Our target is a STAS domain-containing protein from Streptomyces: MSLPSYPLAGRRVIKVYDVIDIGTMARVESELFPLIRDCSARGVVIDLHAPLLTSTGIDLLLAARDLAVRHGLAWSVVARRPAPHRVTAITGTTYALGLCADLKDALRIATPPTGRC

Our starting binder is a nanobody, numbered sequentially along its chain: DVQLVESGGGLVHPGGSLRLSCAASGRTFDIVAMGWFRQAPGKDREFVAAIILSNGKTYYADSVQGRFTISRDNDKNSVYLQMNSLKPEDTAVYYCAAKVWLSGVEEPEAYDYWGRGTQVTVSS

The two are predicted to dock like this:
Amino acid sequence: MSLPSYPLAGRRVIKVYDVIDIGTMARVESELFPLIRDCSARGVVIDLHAPLLTSTGIDLLLAARDLAVRHGLAWSVVARRPAPHRVTAITGTTYALGLCADLKDALRIATPPTGRC
Amino acid sequence: DVQLVESGGGLVHPGGSLRLSCAASGRTFDIVAMGWFRQAPGKDREFVAAIILSNGKTYYADSVQGRFTISRDNDKNSVYLQMNSLKPEDTAVYYCAAKVWLSGVEEPEAYDYWGRGTQVTVSS
């Protein structure tokens, strides 16, 4: 079963509710990577609803971003909860992930990901 | 399709060094990790090293940790295996492999593309 997704402003918004960890990573990637590879929109927005972001989650999202960029897609991540923002700030991965505070900021990204929000 | 071409194999004395190269071509867009496996006569193919292309994170078999180094080039289409302090036990055909899924980097069954292999012989 695929992750919930919908079109918005020329992007494919993909919603992730589960914490991405060692136990969920294989399932999440099996649903996420095909959505990126088969994406016909101009870009992808990951709408991260999960309350936590683990190191496994950061690794998966960075691989997903790299895949999206190689397919010519714009990329951003919206994190709805405070912990993902804190973890990416501490690990220095905010710009690498293209992390934004809200969907409006994410949709302003019209070119390949820059990490700026 | 993805084509993988290994080079750099050969004959070396114990304690010597070799550097293997693997060039990927074709539909490389989907590759997320690359690795090296080896197979000695009469043995199963075993994991040697892998690298995640997006972040450069590396994985090594215990038997080569500290002696071998996997690396990638800037365009992420080539990977290298620097093999130092070589032992007769390292004698094998070395295979480059590539995968489209992030999980399972040490599992040969998880790799989608394979090179033809290059012979490494460590002989006293």

The site is helical. The binder's CDR1 loop meets target R37, R70 and H71, CDR2 lies against D59, A63 and D66, and CDR3 covers the stretch from M25 to R37, reaching over to L60 and A63. Every structure and binding effect we discuss is predicted, not measured.

## Design 1: W101→S

When W101→S is introduced, the predicted complex is far weaker. In CDR3, the tryptophan rests against target E29, S30, F33 and P34. With serine, the binder has no reliable placement, probably because so small a side chain cannot cover that surface. We keep the starting design.

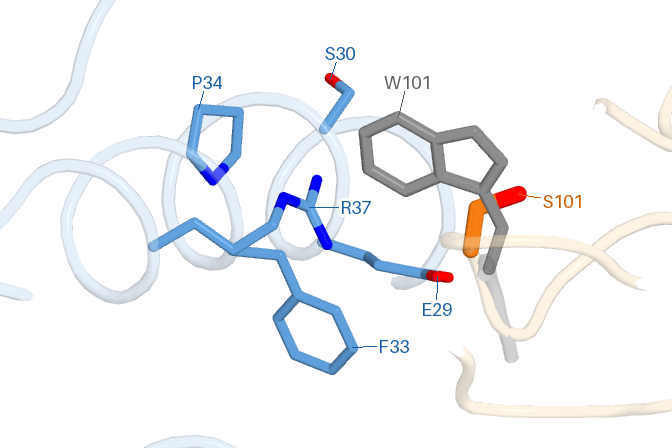
W101→S beside target E29, S30, F33 and P34, with the old side chain gray, the new one orange and target residues blue. Each close-up shows one of several predicted models, with close polar atoms joined by dashes; the text counts only contacts that most of the models share.

## Design 2: F29→I

After F29→I, the binder is predicted to bind more tightly. In CDR1, phenylalanine touches target H71 and makes a backbone hydrogen bond to R70. Isoleucine keeps both contacts and also leans on R70. It branches at the beta carbon, right beside the backbone, which may steady the loop. This becomes the running best.

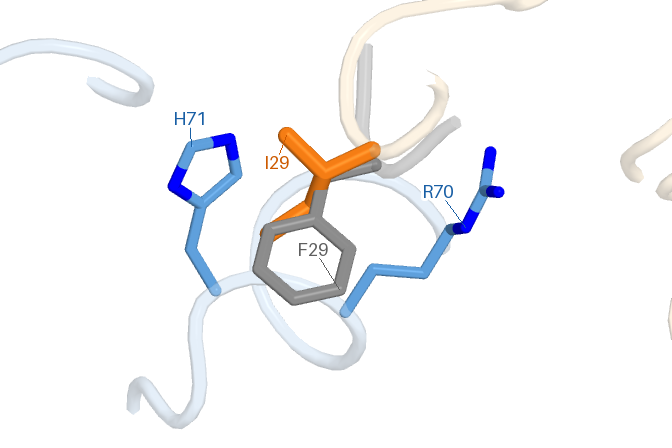
F29→I beside target R70 and H71.

## Design 3: I29→L

Here we examine I29→L, and modelled binding is diminished. Leucine makes the same contacts with target R70 and H71, but next door, binder D30 loses its backbone hydrogen bond to target R37. Moving the branch outward may shift the loop. Isoleucine stays.

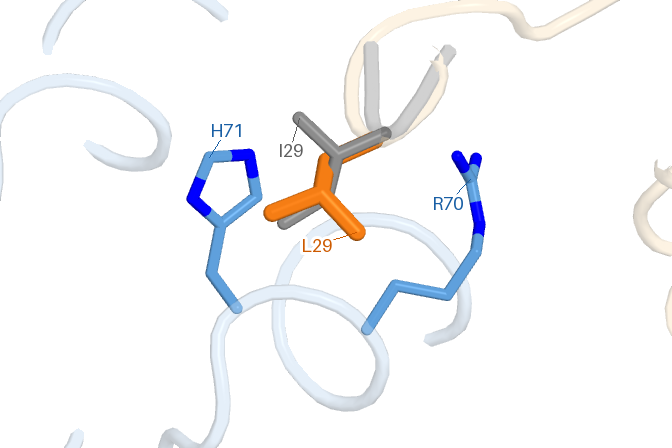
I29→L with target R70 and H71.

## Design 4: D30→E

With D30→E in place, predicted binding falls sharply. This CDR1 aspartate nestles against target R37, forming a salt bridge and a backbone hydrogen bond, and also hydrogen-bonds to H71. Glutamate keeps the charge, yet no convincing complex emerges. Its extra carbon probably carries the carboxylate out of position, and we keep aspartate.

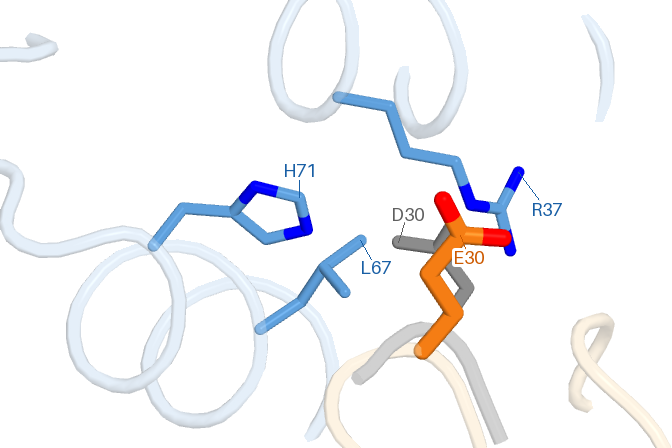
D30→E among target R37, L67 and H71.

## Design 5: S103→D

Bearing S103→D, the binder is expected to bind much less strongly. This CDR3 serine hydrogen-bonds to target E29 through both backbone and side chain. Aspartate leaves the binding geometry uncertain, plausibly because it replaces a hydrogen-bond donor with a negative charge facing another. We set it aside.

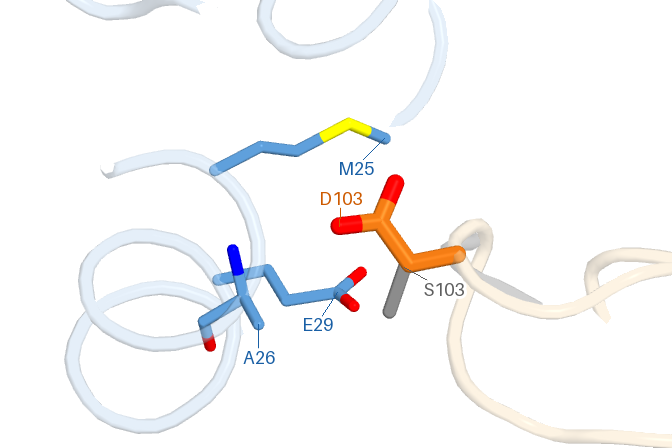
S103→D laid onto the earlier design's pose, near target M25, A26 and E29.

## Design 6: S103→G

When we introduce S103→G, the modelled complex is far weaker. Glycine brings no charge, yet the binder again finds no dependable position. Both replacements remove the hydroxyl, suggesting that its bond to target E29 matters, though glycine may also loosen the loop. Serine stays.

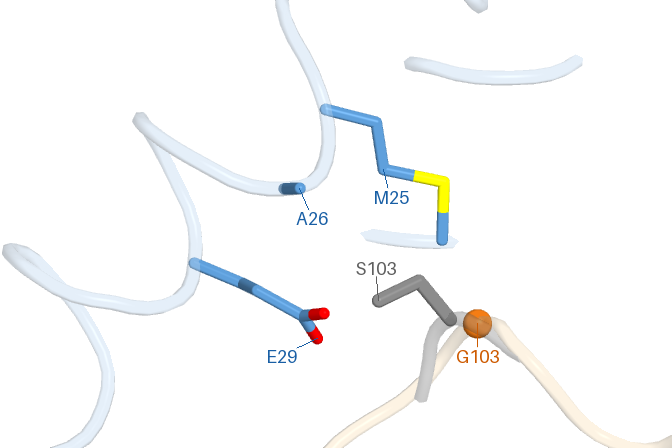
S103→G superimposed on the earlier design's pose, with target M25, A26 and E29.

## Design 7: L102→E

After L102→E, the binder is predicted to hold far more loosely. This CDR3 leucine sits among target M25, F33, L60 and A63, with a backbone hydrogen bond to E29. The glutamate variant cannot be placed with confidence. Burying a charge in that greasy patch, near another acid, is probably costly, so we retain leucine.

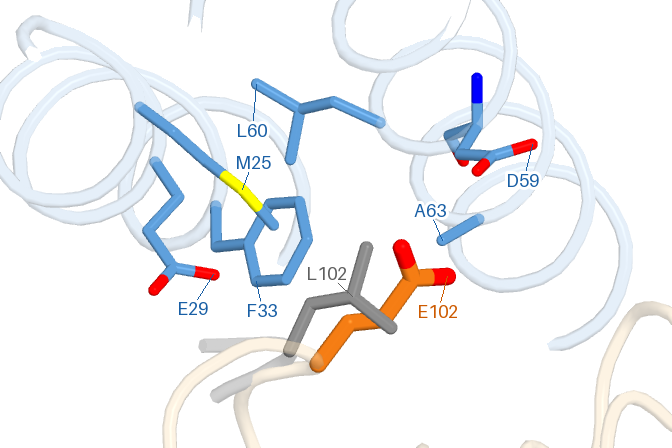
L102→E laid onto the earlier design's pose, among target M25, E29, F33, L60 and A63.

## Design 8: D30→T

Next we examine D30→T, and computed binding is greatly diminished. Threonine can hydrogen-bond, but it has no charge to pair with target R37, and no trustworthy arrangement appears. Taken with glutamate, this suggests that the position needs both aspartate's charge and its reach. The running best stands.

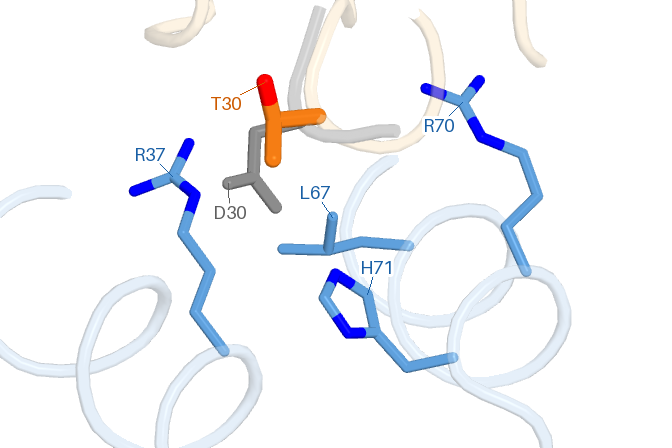
D30→T near target R37, L67, R70 and H71.

## Design 9: V100→F

With V100→F in place, predicted binding rises. In CDR3, valine offers only a backbone hydrogen bond to target R37. Phenylalanine preserves it and also lies against the arginine, whose flat, charged end is generally a good partner for an aromatic ring.

Elsewhere, binder V32 gains contact with target F33 as binder L102 loses it, and binder R27 comes near the similarly charged target R37. The added packing seems to outweigh those costs. Our running best now carries F29→I + V100→F.

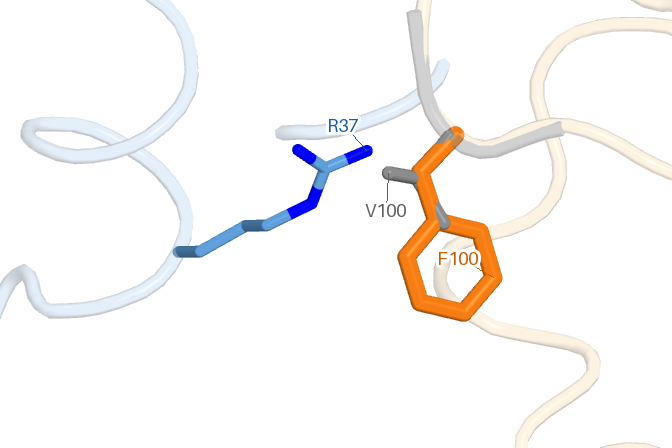
V100→F beside target R37.

## Design 10: I29→V

Bearing I29→V, the binder has about the same predicted affinity. Valine retains the backbone hydrogen bond to target R70 and the packing against R70 and H71. It too is beta-branched, so that shape may matter more than isoleucine's extra carbon. With no clear gain, we keep isoleucine.

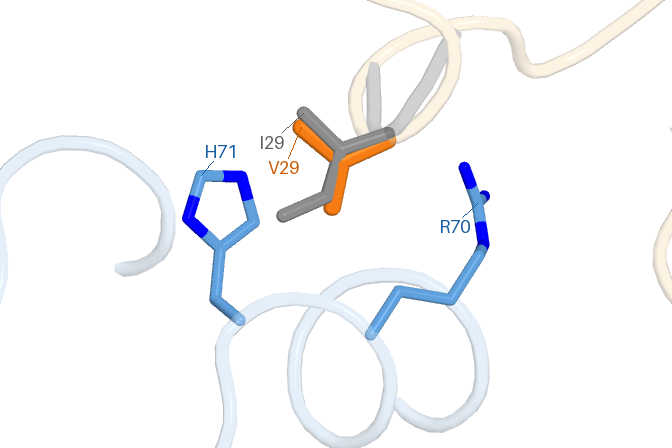
I29→V next to target R70 and H71.

## Design 11: W101→V

When W101→V is introduced, the computed complex is much weaker. Valine still touches target E29 but loses S30, F33 and P34, and a new contact between binder S103 and target M25 does not compensate. Hydrophobic character alone apparently cannot replace the broad ring. Tryptophan stays.

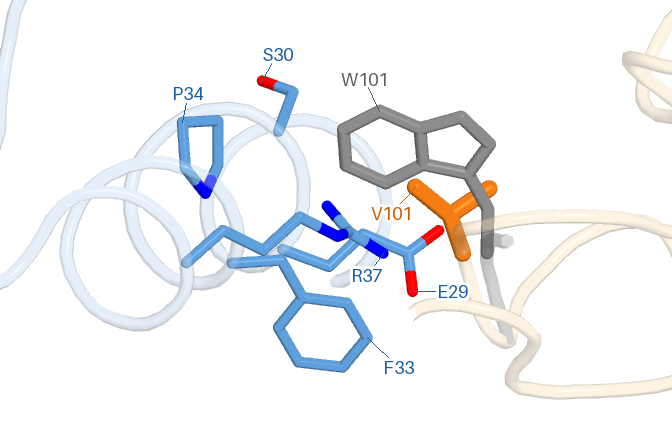
W101→V with target E29, S30, F33 and P34.

## Design 12: I29→F

After I29→F, which restores the original residue, the binder is expected to bind more loosely. This time phenylalanine makes all of isoleucine's contacts with target R70 and H71, so contacts do not explain the difference. A preference for beta branching would fit every residue tried here. We keep isoleucine.

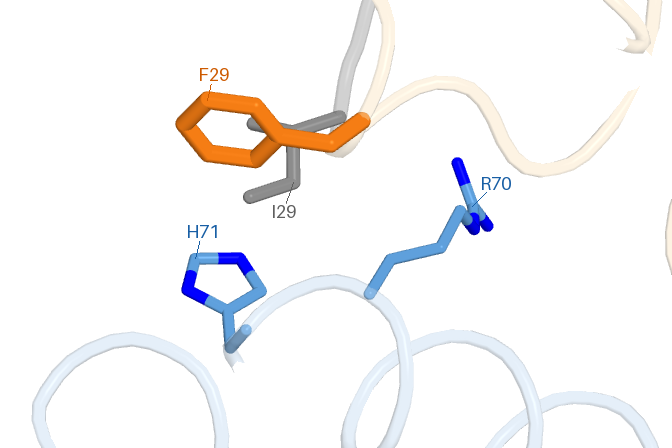
I29→F alongside target R70 and H71.

## Design 13: N55→Y

Now we examine N55→Y, and modelled binding is essentially unaffected. This CDR2 asparagine only grazes target D59. Tyrosine settles against D59 and L62, but binder S54 loses contact with target A63. The gain and loss may cancel, and the mutation is not carried forward.

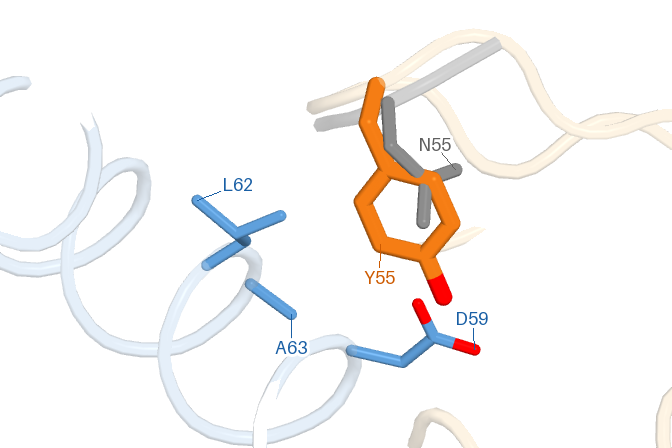
N55→Y near target D59, L62 and A63.

## Design 14: D30→P

With D30→P in place, predicted binding falls steeply. Proline lacks the carboxylate that engages target R37 and H71, has no backbone amide hydrogen, and restricts the loop's shape. Any of these could explain why no well-defined complex appears. Aspartate remains.

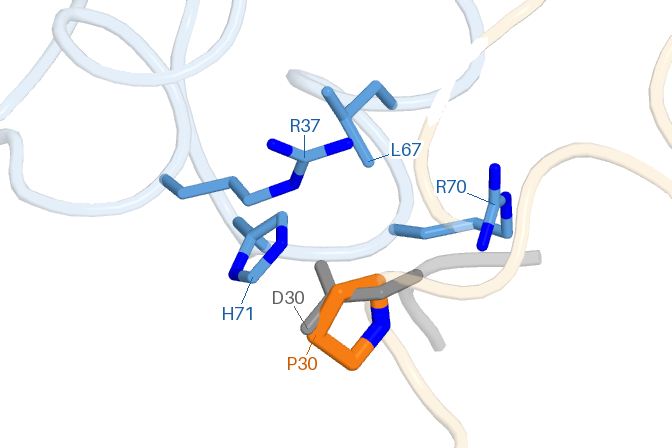
D30→P among target R37, L67, R70 and H71.

## Design 15: I31→V

Bearing I31→V, the binder is predicted to bind with roughly unchanged strength. Either residue at this CDR1 position makes a backbone hydrogen bond to target R70, which presumably explains why trimming the side chain matters little. The running best keeps I31.

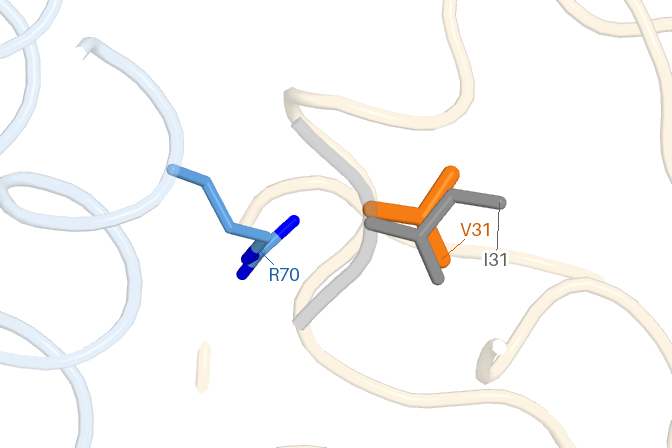
I31→V beside target R70.

## Design 16: S54→K

When we introduce S54→K, the modelled complex is far weaker. This CDR2 serine fits against target A63 and D66. You might expect lysine to pair with D66, but the binder's placement becomes unreliable, perhaps because the long side chain has no room. Serine stays.

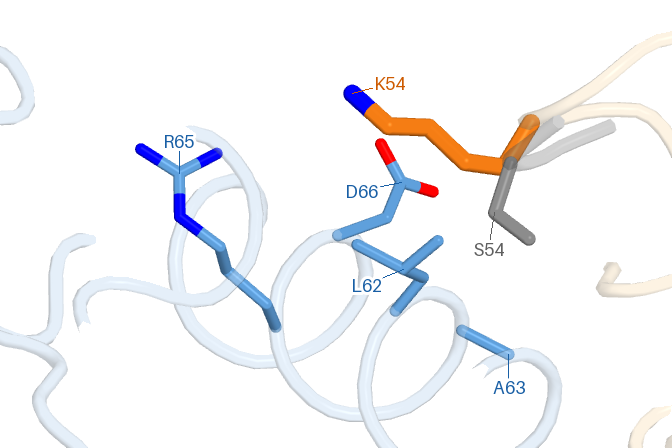
S54→K near target L62, A63, R65 and D66.

## What the predictions favor

Our best design is F29→I + V100→F, with a confidently modelled interface and far better predicted binding than the start: DVQLVESGGGLVHPGGSLRLSCAASGRTIDIVAMGWFRQAPGKDREFVAAIILSNGKTYYADSVQGRFTISRDNDKNSVYLQMNSLKPEDTAVYYCAAKFWLSGVEEPEAYDYWGRGTQVTVSS

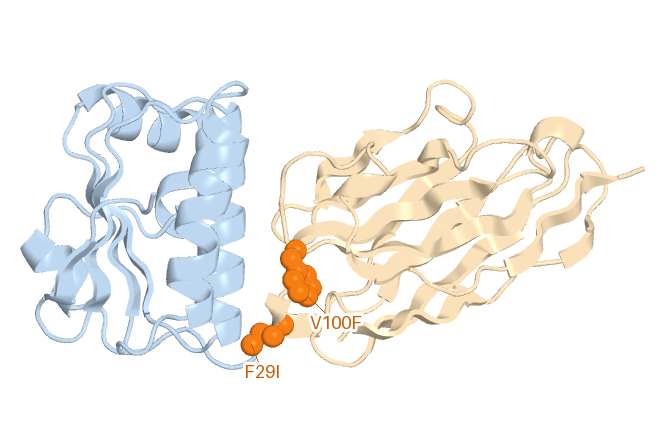
The whole final complex, with the target pale blue, the binder pale orange and the side chains from F29→I + V100→F as orange spheres.

So what does this target want? In CDR3, the predictions favor an aromatic ring at 100 against target R37, a broad tryptophan at 101 over F33 and P34, a hydrophobic leucine at 102 beside M25, L60 and A63, and a serine hydroxyl at 103 for E29.

In CDR1, they favor beta-branched isoleucine or valine at 29, against target R70 and H71, and aspartate at 30 for R37 and H71. In CDR2, they prefer the small serine at 54 to lysine. Binder K57 and framework K76 form salt bridges with target D59 and D66, respectively, though no mutation tests their worth.

On the binder, valine at 31 and tyrosine at 55 are tolerated without clear benefit. The predictions warn against shrinking W101, putting an acid at 102 or 103, removing the S103 hydroxyl, using leucine or phenylalanine at 29, and replacing D30, even with something as similar as glutamate.